The target is a bacterial YbhB/YbcL family Raf kinase inhibitor-like protein.

Target sequence: MICTAGAFAQAPAAPTQSKPGLTLTTSAFEDGGIIPNKYTMAAEGTAVSPKLSWDHVPDGTVSFALILHDPDTSLAKSTNEVLHWMIFNIPGTARELPEGVPAQATLPDGSIQALNTRKGVGYMGMGARAPGPYHHYTFELFALDTKLDLGPDATQADVMKAMNGHILMKGVLVGRFHRP

Starting binder: MTEEERKEVREEVKEIYSNVRKNYPNKKFSLEEFEELFKDFASEFYPGGSPEYIAELLPIVYETLRELYGK

Predicted starting complex, target first:
Amino acid sequence: MICTAGAFAQAPAAPTQSKPGLTLTTSAFEDGGIIPNKYTMAAEGTAVSPKLSWDHVPDGTVSFALILHDPDTSLAKSTNEVLHWMIFNIPGTARELPEGVPAQATLPDGSIQALNTRKGVGYMGMGARAPGPYHHYTFELFALDTKLDLGPDATQADVMKAMNGHILMKGVLVGRFHRP
Amino acid sequence: MTEEERKEVREEVKEIYSNVRKNYPNKKFSLEEFEELFKDFASEFYPGGSPEYIAELLPIVYETLRELYGK
């Protein structure tokens, strides 16, 4: 018997050396660095979102989701955290978010911004205070193989559930802050 | 608690109230629901969150909410 259909024989190419993964950066601060007041509740006026840039996007990326959260808090005996920003359905061709993303539920590029913990649309500046420790504000960028069928009323839990099974890669950027 | 902290608490309550009215126009939040929303937010922004500190915050929260709801 001759096995001619080879379709089962294709081994994926093993990586021969490591490659950089999805890499999220900002010009506003170094990873693990101190977040400037401009982006926080210490701003003179309304805080604006920092410019974010990313690279090493995996093939097959259809959209991105970004979640900015404060893992240094625990809410009401739960796993809930303070949600500072959640934006999803960012186009898979995007490689940045500008400084000062407008507080709109639906953006012209099709991105959707959910309510933050303050129940406002979009970005909420960091609020941790001295003498408490610096909080580790965590920007998580998810490269997804789909768009999410969710609206601006989606919770963080809704988005996390919808992303499950669709995450190609994640990049993380941490900034620290406490208001004196 | 300082007067500056009291002012900040009042301003944060007003901000959350404004956001709730804008983004949930058909729902009237009870004082208890607002207290929980404020506690969730305040867990980051007020250090400690001790029962004593919360006891100082709540009268300011309720006074502000009464003013906003038309007393």
């Amino acid at each position: 018997m001759i096995c001619t259909a080879g379709a089962f024989a294709q081994a994926p190419a093993a990586p021969t050396q490591s490659k950089p993964g999805l890499t999220l950066t900002t010009s506003a601060f170094e990873d693990g660095g101190i977040i400037p007041n401009k982006y926080t509740m210490a701003a003179e006026g309304t805080a604006v979102s920092p410019k974010l840039s990313w690279d090493h996007v995996p093939d097959g990326t259809v959209s991105f989701a970004l979640i900015l959260h404060d893992p240094d808090t625990s809410l009401a005996k739960s796993t809930n955290e303070v949600l500072h920003w959640m934006i999803f359905n960012i186009p898979g061709t995007a490689r940045e978010l500008p400084e000062g993303v407008p507080a709109q539920a639906t953006l012209p590029d099709g991105s959707i911004q959910a309510l933050n913990t303050r129940k406002g649309v979009g970005y909420m500046g960091m609020g941790a205070r001295a003498p408490g420790p610096y909080h580790h504000y965590t920007f998580e960028l998810f490269a997804l193989d789909t768009k999410l069928d969710l609206g601006p009323d989606a919770t963080q839990a809704d988005v996390m559930k919808a992303m499950n099974g669709h995450i190609l890669m994640k990049g993380v950027l941490v900034g620290r802050f406490h208001r004196p | 608690m300082t007067e500056e902290e009291r002012k900040e608490v009042r301003e944060e309550v007003k901000e959350i109230y404004s956001n709730v009215r804008k983004n949930y126009p058909n729902k009237k939040f009870s004082l208890e629901e607002f207290e929980e929303l404020f506690k969730d937010f305040a867990s980051e922004f007020y250090p400690g969150g001790s029962p004593e500190y919360i006891a100082e915050l709540l009268p300011i929260v309720y006074e502000t909410l009464r003013e906003l709801y038309g007393k």

Every structure and outcome here is a model's prediction, not an experimental measurement.

Is the Y24L/D40E/P47S variant predicted to be at least as good as the starting binder?

Result: Yes, it surpasses it and becomes the running best. In the binder's loops, S47 hydrogen-bonds to target H135, which proline's side chain cannot do, and L24 keeps tyrosine's contact with target L115 while adding K119. On helix 2, E40 gives up target L75 and only grazes the area around N80. The loop contacts may explain the gain, though no edit is tested alone.

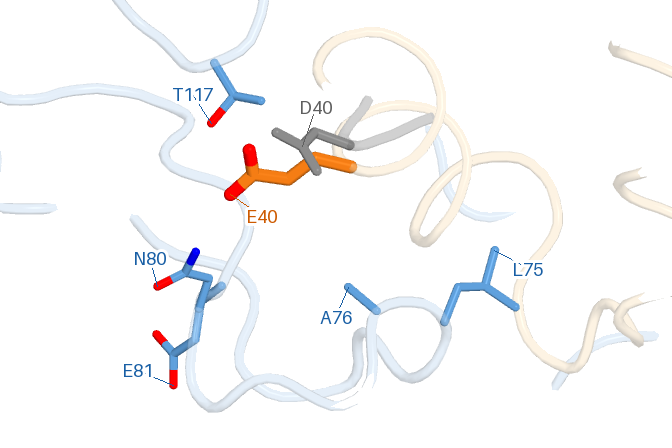
D40E near target L75, N80 and T117, with the old side chain gray, the new one orange and target residues blue. Throughout, dashed lines are the polar contacts of just the one model drawn; the text follows the consensus of the predictions, so the two can differ.

Would you keep the F41E/S43T/F45M variant or drop it?

Result: Drop it; predicted binding suffers. All three edits lie on helix 2. Binder F41 rests against target M41, R118 and M124, whereas glutamate merely brushes T117. T43 loses target L75, and M45 trades target M41 and G127 for T117 and R118. The binder repositions and its E44 loses a hydrogen bond to target H84, suggesting that the original side chains help seat this helix.

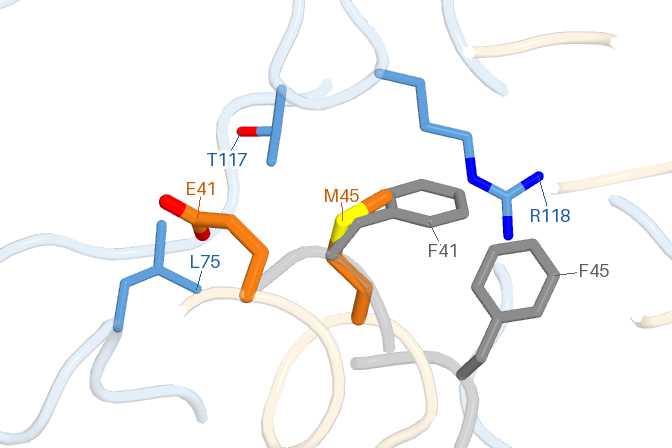
F45M and F41E near target L75, T117 and R118, with the old binder overlaid on the new pose.

Is the A42S/E44F/F45L variant predicted to bind the target more strongly?

Result: No, it appears to bind far more weakly. On helix 2, binder E44 hydrogen-bonds to target H84 and Y137 and to the backbone of G127 and A128. Phenylalanine cannot make those bonds and lies against target L75 instead, a likely cause of the decline. The binder moves, L45 only skims target R129, and position 42 has no lasting contact before or after.

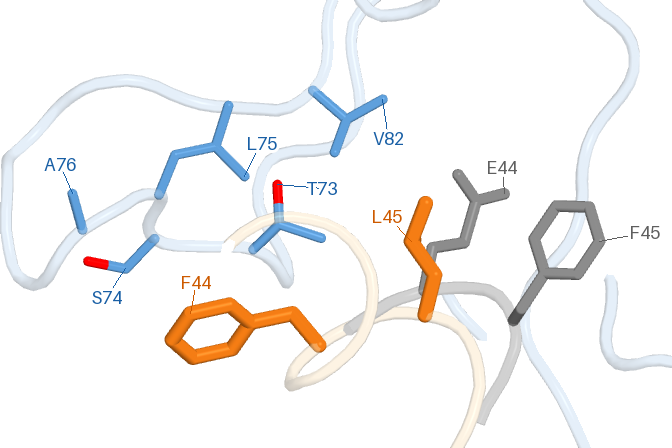
E44F and F45L near target T73, L75 and V82, with the old binder overlaid on the new pose.

Does the S43I/E44W variant at least match the running best?

Result: No, it is predicted to fall far short. Binder W44 lies along target T73, S74 and L75 and hydrogen-bonds to the S74 backbone, while I43 loses target L75. The large ring finds a surface, but apparently cannot replace a carboxylate that accepts hydrogen bonds from several directions.

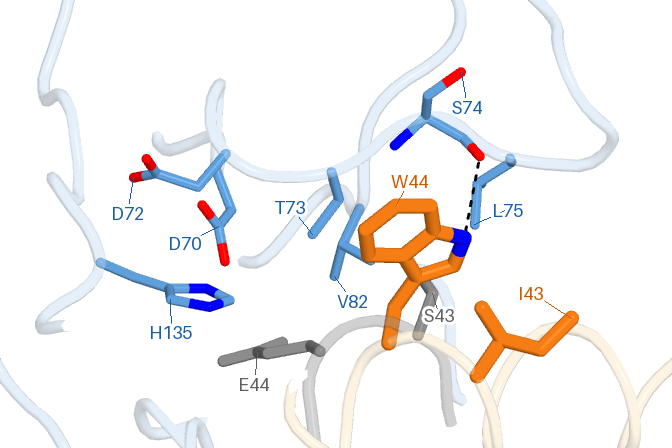
E44W and S43I near target D70, T73, S74 and L75.

Is the E12R/S43Y variant one to keep or to drop?

Result: Drop it; binding is expected to weaken. On helix 1, binder E12 forms a salt bridge with target R118, so arginine probably turns attraction into repulsion, although binder E15 takes up the bridge. Y43 still touches target L75, but binder E44 loses its hold on target A128.

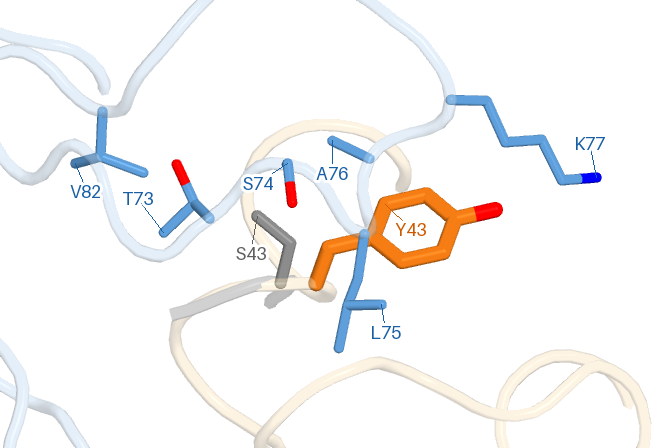
S43Y near target T73, S74 and L75.

Does the E8L/N19I variant bind more strongly in the prediction?

Result: No, it appears far weaker. Both edits make polar helix 1 residues hydrophobic. L8 cannot keep the salt bridge to target R129. I19 touches target R118 but loses asparagine's hydrogen bond to that residue's backbone, along with contacts to target K119 and G120. Either loss could contribute.

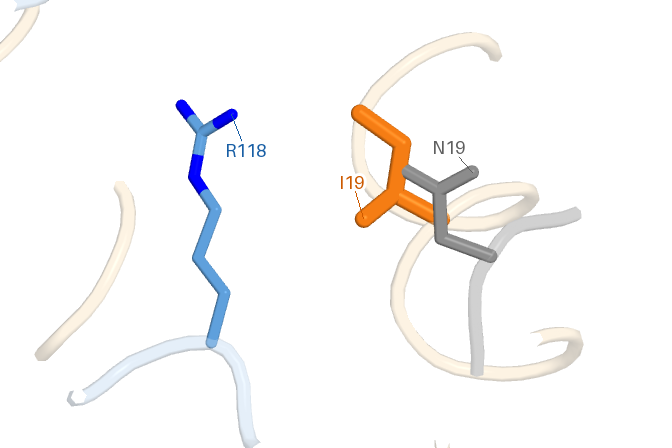
N19I beside target R118, with the old binder overlaid on the new pose.

Taking the running best as the bar, does the E8W/S43I variant clear it?

Result: No, its predicted binding falls short. Binder W8 lies against target R129 and R179, as aromatic rings often do with arginine, but forfeits the salt bridge. I43 retains target L75. Binder F41 also loses target M41, and binder E44 loses its bond to the target A128 backbone, so the cost may lie partly away from the edits.

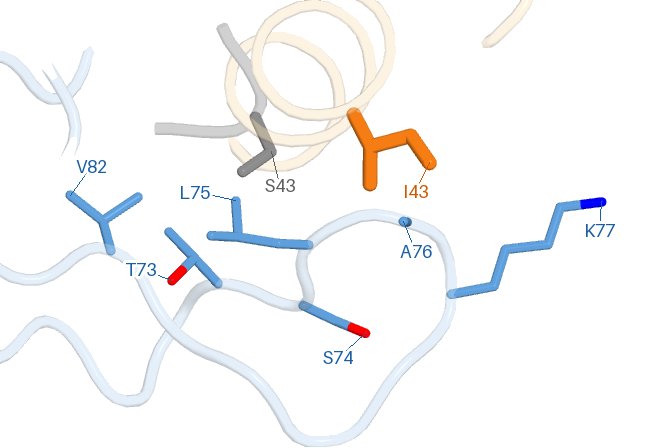
S43I near target T73, L75 and V82.

Should the F41K/S47I variant be kept or dropped?

Result: Drop it; modelled binding worsens. Binder K41 makes no lasting contact where phenylalanine met target M41, R118 and M124, and I47 has no hydroxyl for target H135. The binder settles differently, again breaking the bond from its E44 to target H84. Neither charge at position 41 seems to replace the ring.

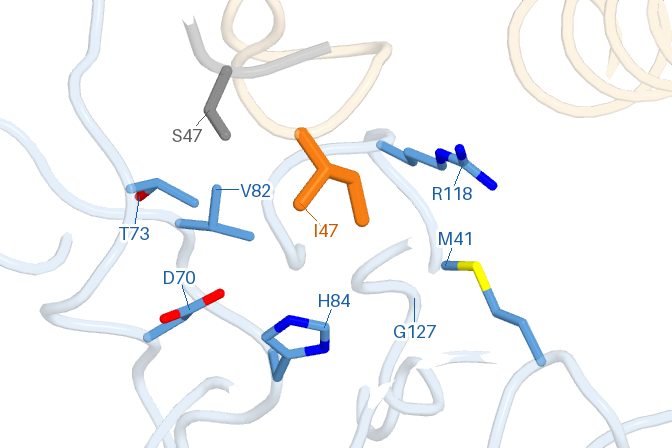
S47I near target M41, T73 and G127, with the old binder overlaid on the new pose.

Is stronger binding predicted for the F45V/Y46F/G49Q variant?

Result: No, it appears comparable, and the running best stays. Binder V45 keeps target G127 but not M41. F46 loses tyrosine's faint touch on target R129, and Q49, in the loop after helix 2, just reaches target P131. In this combination, position 45 seems to tolerate a smaller hydrophobic side chain.

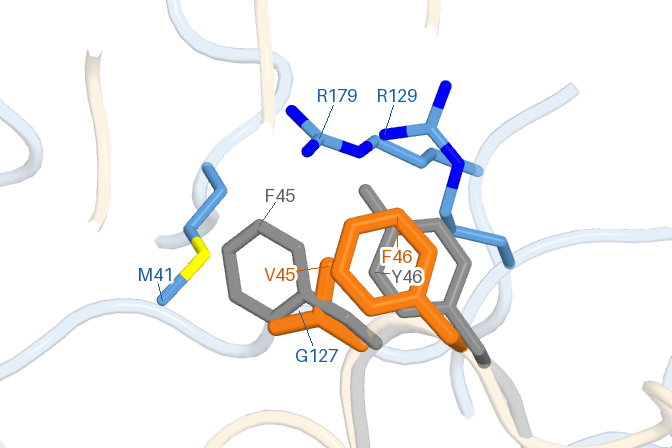
F45V and Y46F near target M41, G127 and R129.

Does the N19D/I54L variant hold its own against the running best?

Result: No, it is computed to bind less well. Binder D19 gains a salt bridge with target R118 but loses the hydrogen bond to its backbone and the contact with target K119. Aspartate lacks asparagine's amide donor, which may matter more here than charge. Position 54, on helix 3, has no stable contact either way.

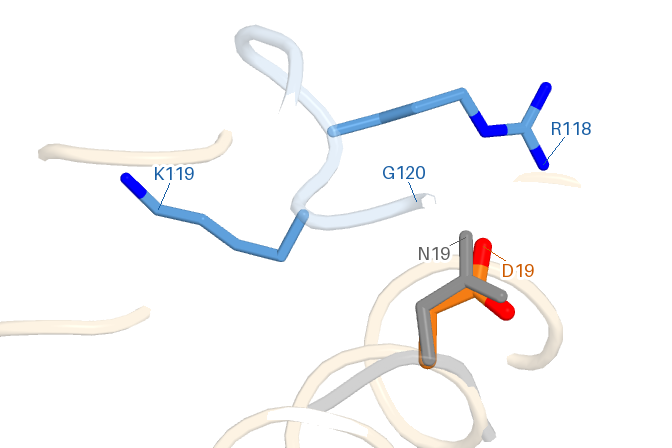
N19D near target R118, K119 and G120.

Would you keep or drop the E40Y/F45S/G49V variant?

Result: Drop it; predicted binding declines. Binder Y40 settles against target N80 and T117, V49 meets target P131, and S45 forms a backbone hydrogen bond with target R129. However, phenylalanine's contacts with target M41 and G127 vanish, and binder E44 loses target A128. Those losses may outweigh the additions.

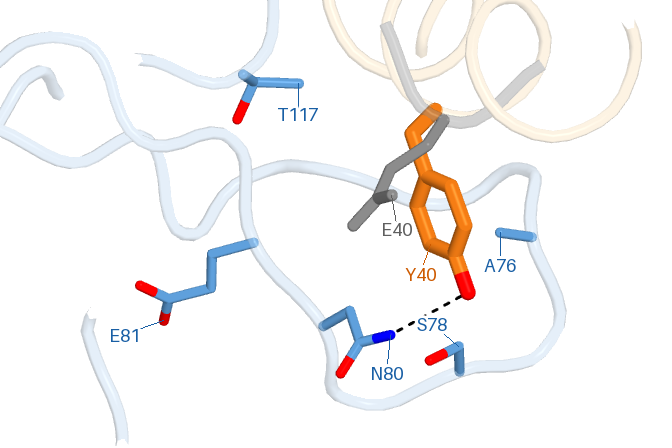
E40Y near target N80, E81 and T117.

Is the E44V/S47N variant expected to bind more tightly?

Result: No, it appears to bind more weakly. Binder V44 touches target T73 and L75 but makes none of glutamate's hydrogen bonds, and N47, though polar, loses target H135. With small and large hydrophobic replacements alike faring worse, polarity seems to matter at position 44.

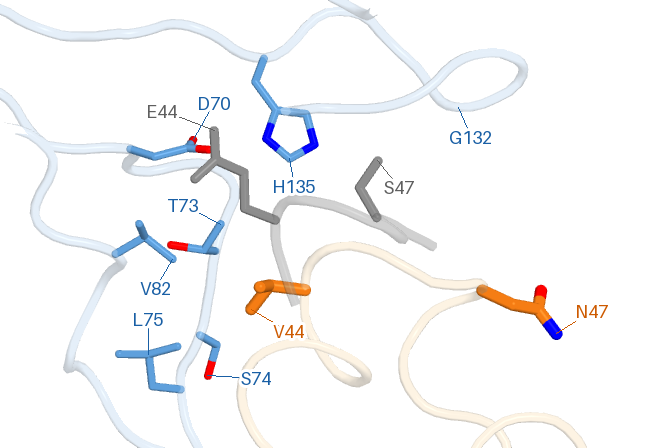
E44V and S47N near target T73, L75 and H135.

Does the N19A/L37F/S47N variant equal or beat the running best?

Result: No, it trails far behind in the prediction. Binder A19 retains target K119 but loses the bond to the R118 backbone. On helix 2, F37 only grazes target K119, which leucine sat against, and N47 brushes target H135 without serine's hydrogen bond. Loosening both helices together may explain why the binder changes position.

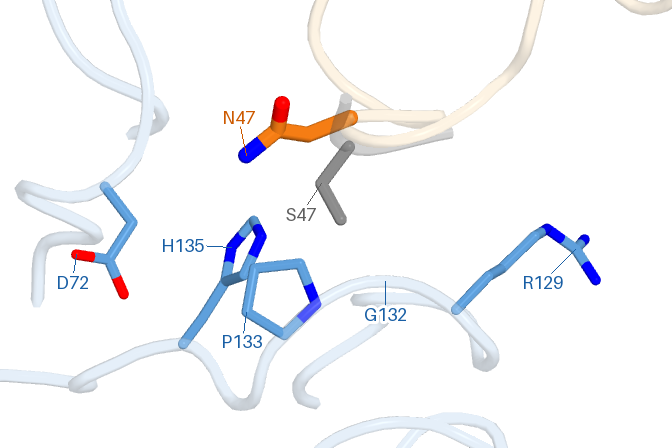
S47N near target R129, G132 and H135.

Would you keep the G49E/L58I variant or drop it?

Result: Keep it; predicted binding improves, and it becomes the running best. Binder G49 has no lasting contact, whereas glutamate reaches from this loop to form a salt bridge with target R129. That charge pairing is the likelier source of the gain, since position 58 on helix 3 stays off the target, though an internal effect of I58 remains possible.

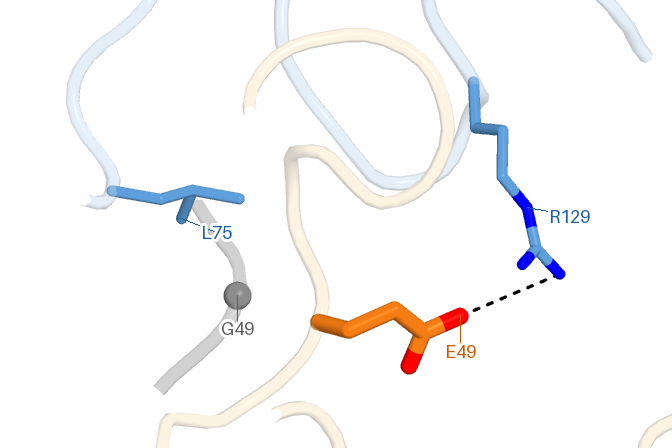
G49E with target L75 and R129.

Is the V20I/F41K/E44L variant predicted to bind more strongly?

Result: No, it appears far weaker. On helix 1, I20 keeps valine's contact with target K119. Binder K41, however, loses target M41 and R118, and L44 swaps glutamate's hydrogen bonds for contacts with target L75, V82 and T117. The binder reorients, and new salt bridges from helix 1 apparently cannot compensate.

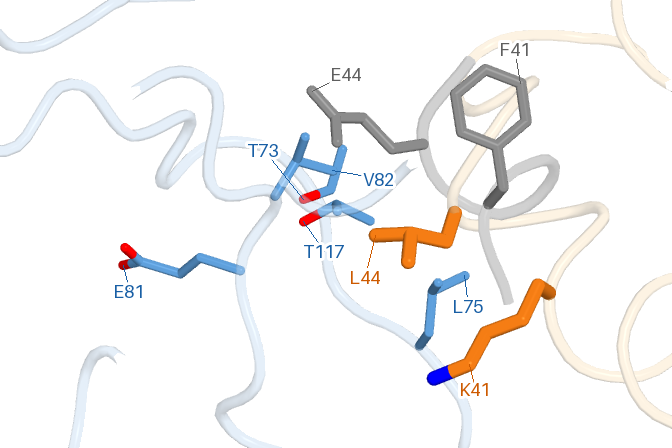
E44L and F41K near target L75, V82 and T117, with the old binder overlaid on the new pose.

Is the F41E/S43L/S47L variant at least as good as the running best?

Result: No, its modelled binding falls far short. Binder E41 meets target T117 instead of M41 and R118, L43 loses target T73 and L75, and L47 touches target T73 in place of bonding to H135. The binder shifts and its E44 parts from target H84, suggesting that this glutamate depends on its neighbours for placement.

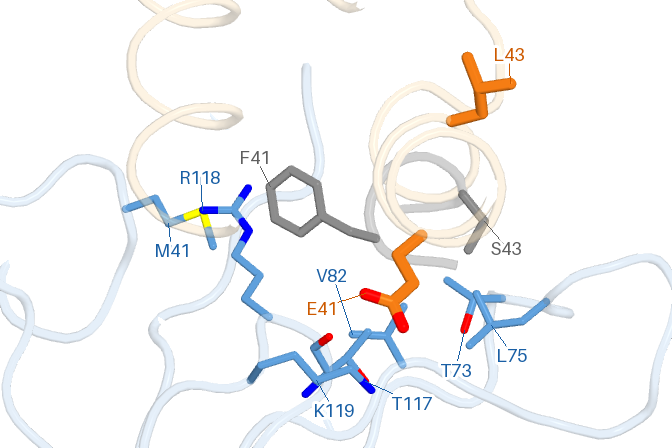
F41E and S43L near target M41, L75, T117 and R118.

Is the E12R/L24V/F45N variant worth keeping?

Result: Drop it; binding is predicted to suffer. Binder R12 touches target M41 but again puts positive charge beside target R118. The shorter V24 loses target K119 and scarcely reaches L115, while polar N45 only skims target M41 and G127. The salt bridge from binder E49 to target R129 also disappears. Any of these could contribute.

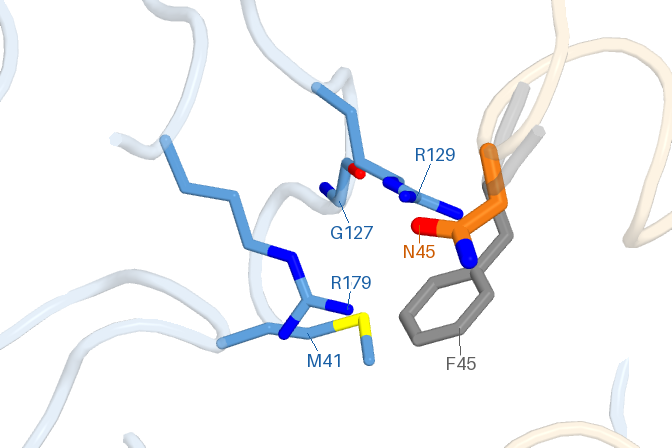
F45N near target M41, G127 and R129.

Does the prediction show stronger binding for the N23D/E44H/I54W variant?

Result: No, it appears far weaker. The edits replace binder N23, which touches target L115 and hydrogen-bonds to the K119 backbone, the richly bonded E44, and I54, which grazes target L75. The variant cannot be placed reliably, so its contacts cannot explain the result.

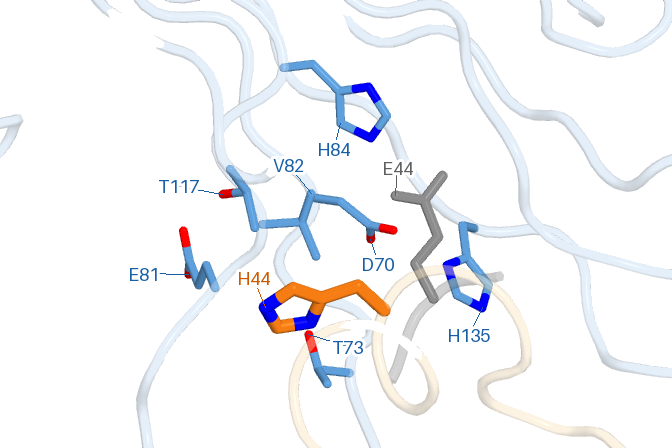
E44H near target D70, V82 and H84.

The overall best carries Y24L/D40E/P47S and G49E/L58I. It is predicted to bind far better than the starting binder, with a confidently modelled interface.

Final binder: MTEEERKEVREEVKEIYSNVRKNLPNKKFSLEEFEELFKEFASEFYSGESPEYIAELIPIVYETLRELYGK

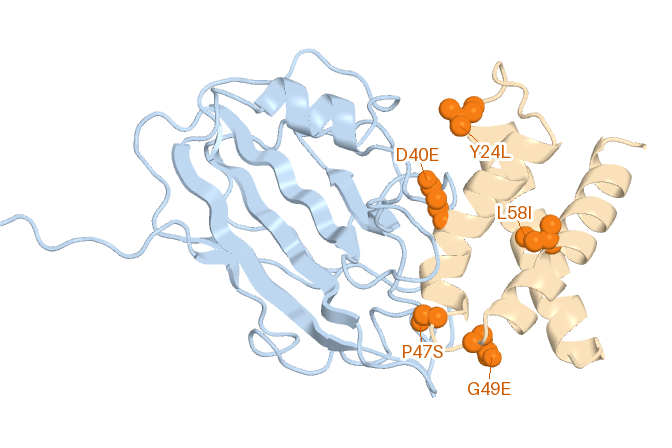
The final complex, with the target pale blue, the binder pale orange and the side chains that differ from the start as orange spheres.

What does this target want from a binder?

The predictions favor glutamate at binder position 44, bonded to target H84, Y137 and the G127 and A128 backbone despite the nearby negative charge of D70. Around it they favor phenylalanine at 41 against target M41 and R118, a hydrophobic side chain at 45, and serines at 43 and 47, facing target L75 and H135 respectively.

Along target L115 to G120, they favor binder asparagines at 19 and 23 for backbone hydrogen bonds, with hydrophobic support from I16, V20, L24 and L37. Binder glutamates at 12 and 49 suit target R118 and R129.

They disfavor replacing binder E44 or N19, a charge at 41, arginine at 12, and larger side chains at 43 or 47. Because the edits always come in groups, these preferences are inferences, firmest where a pattern repeats.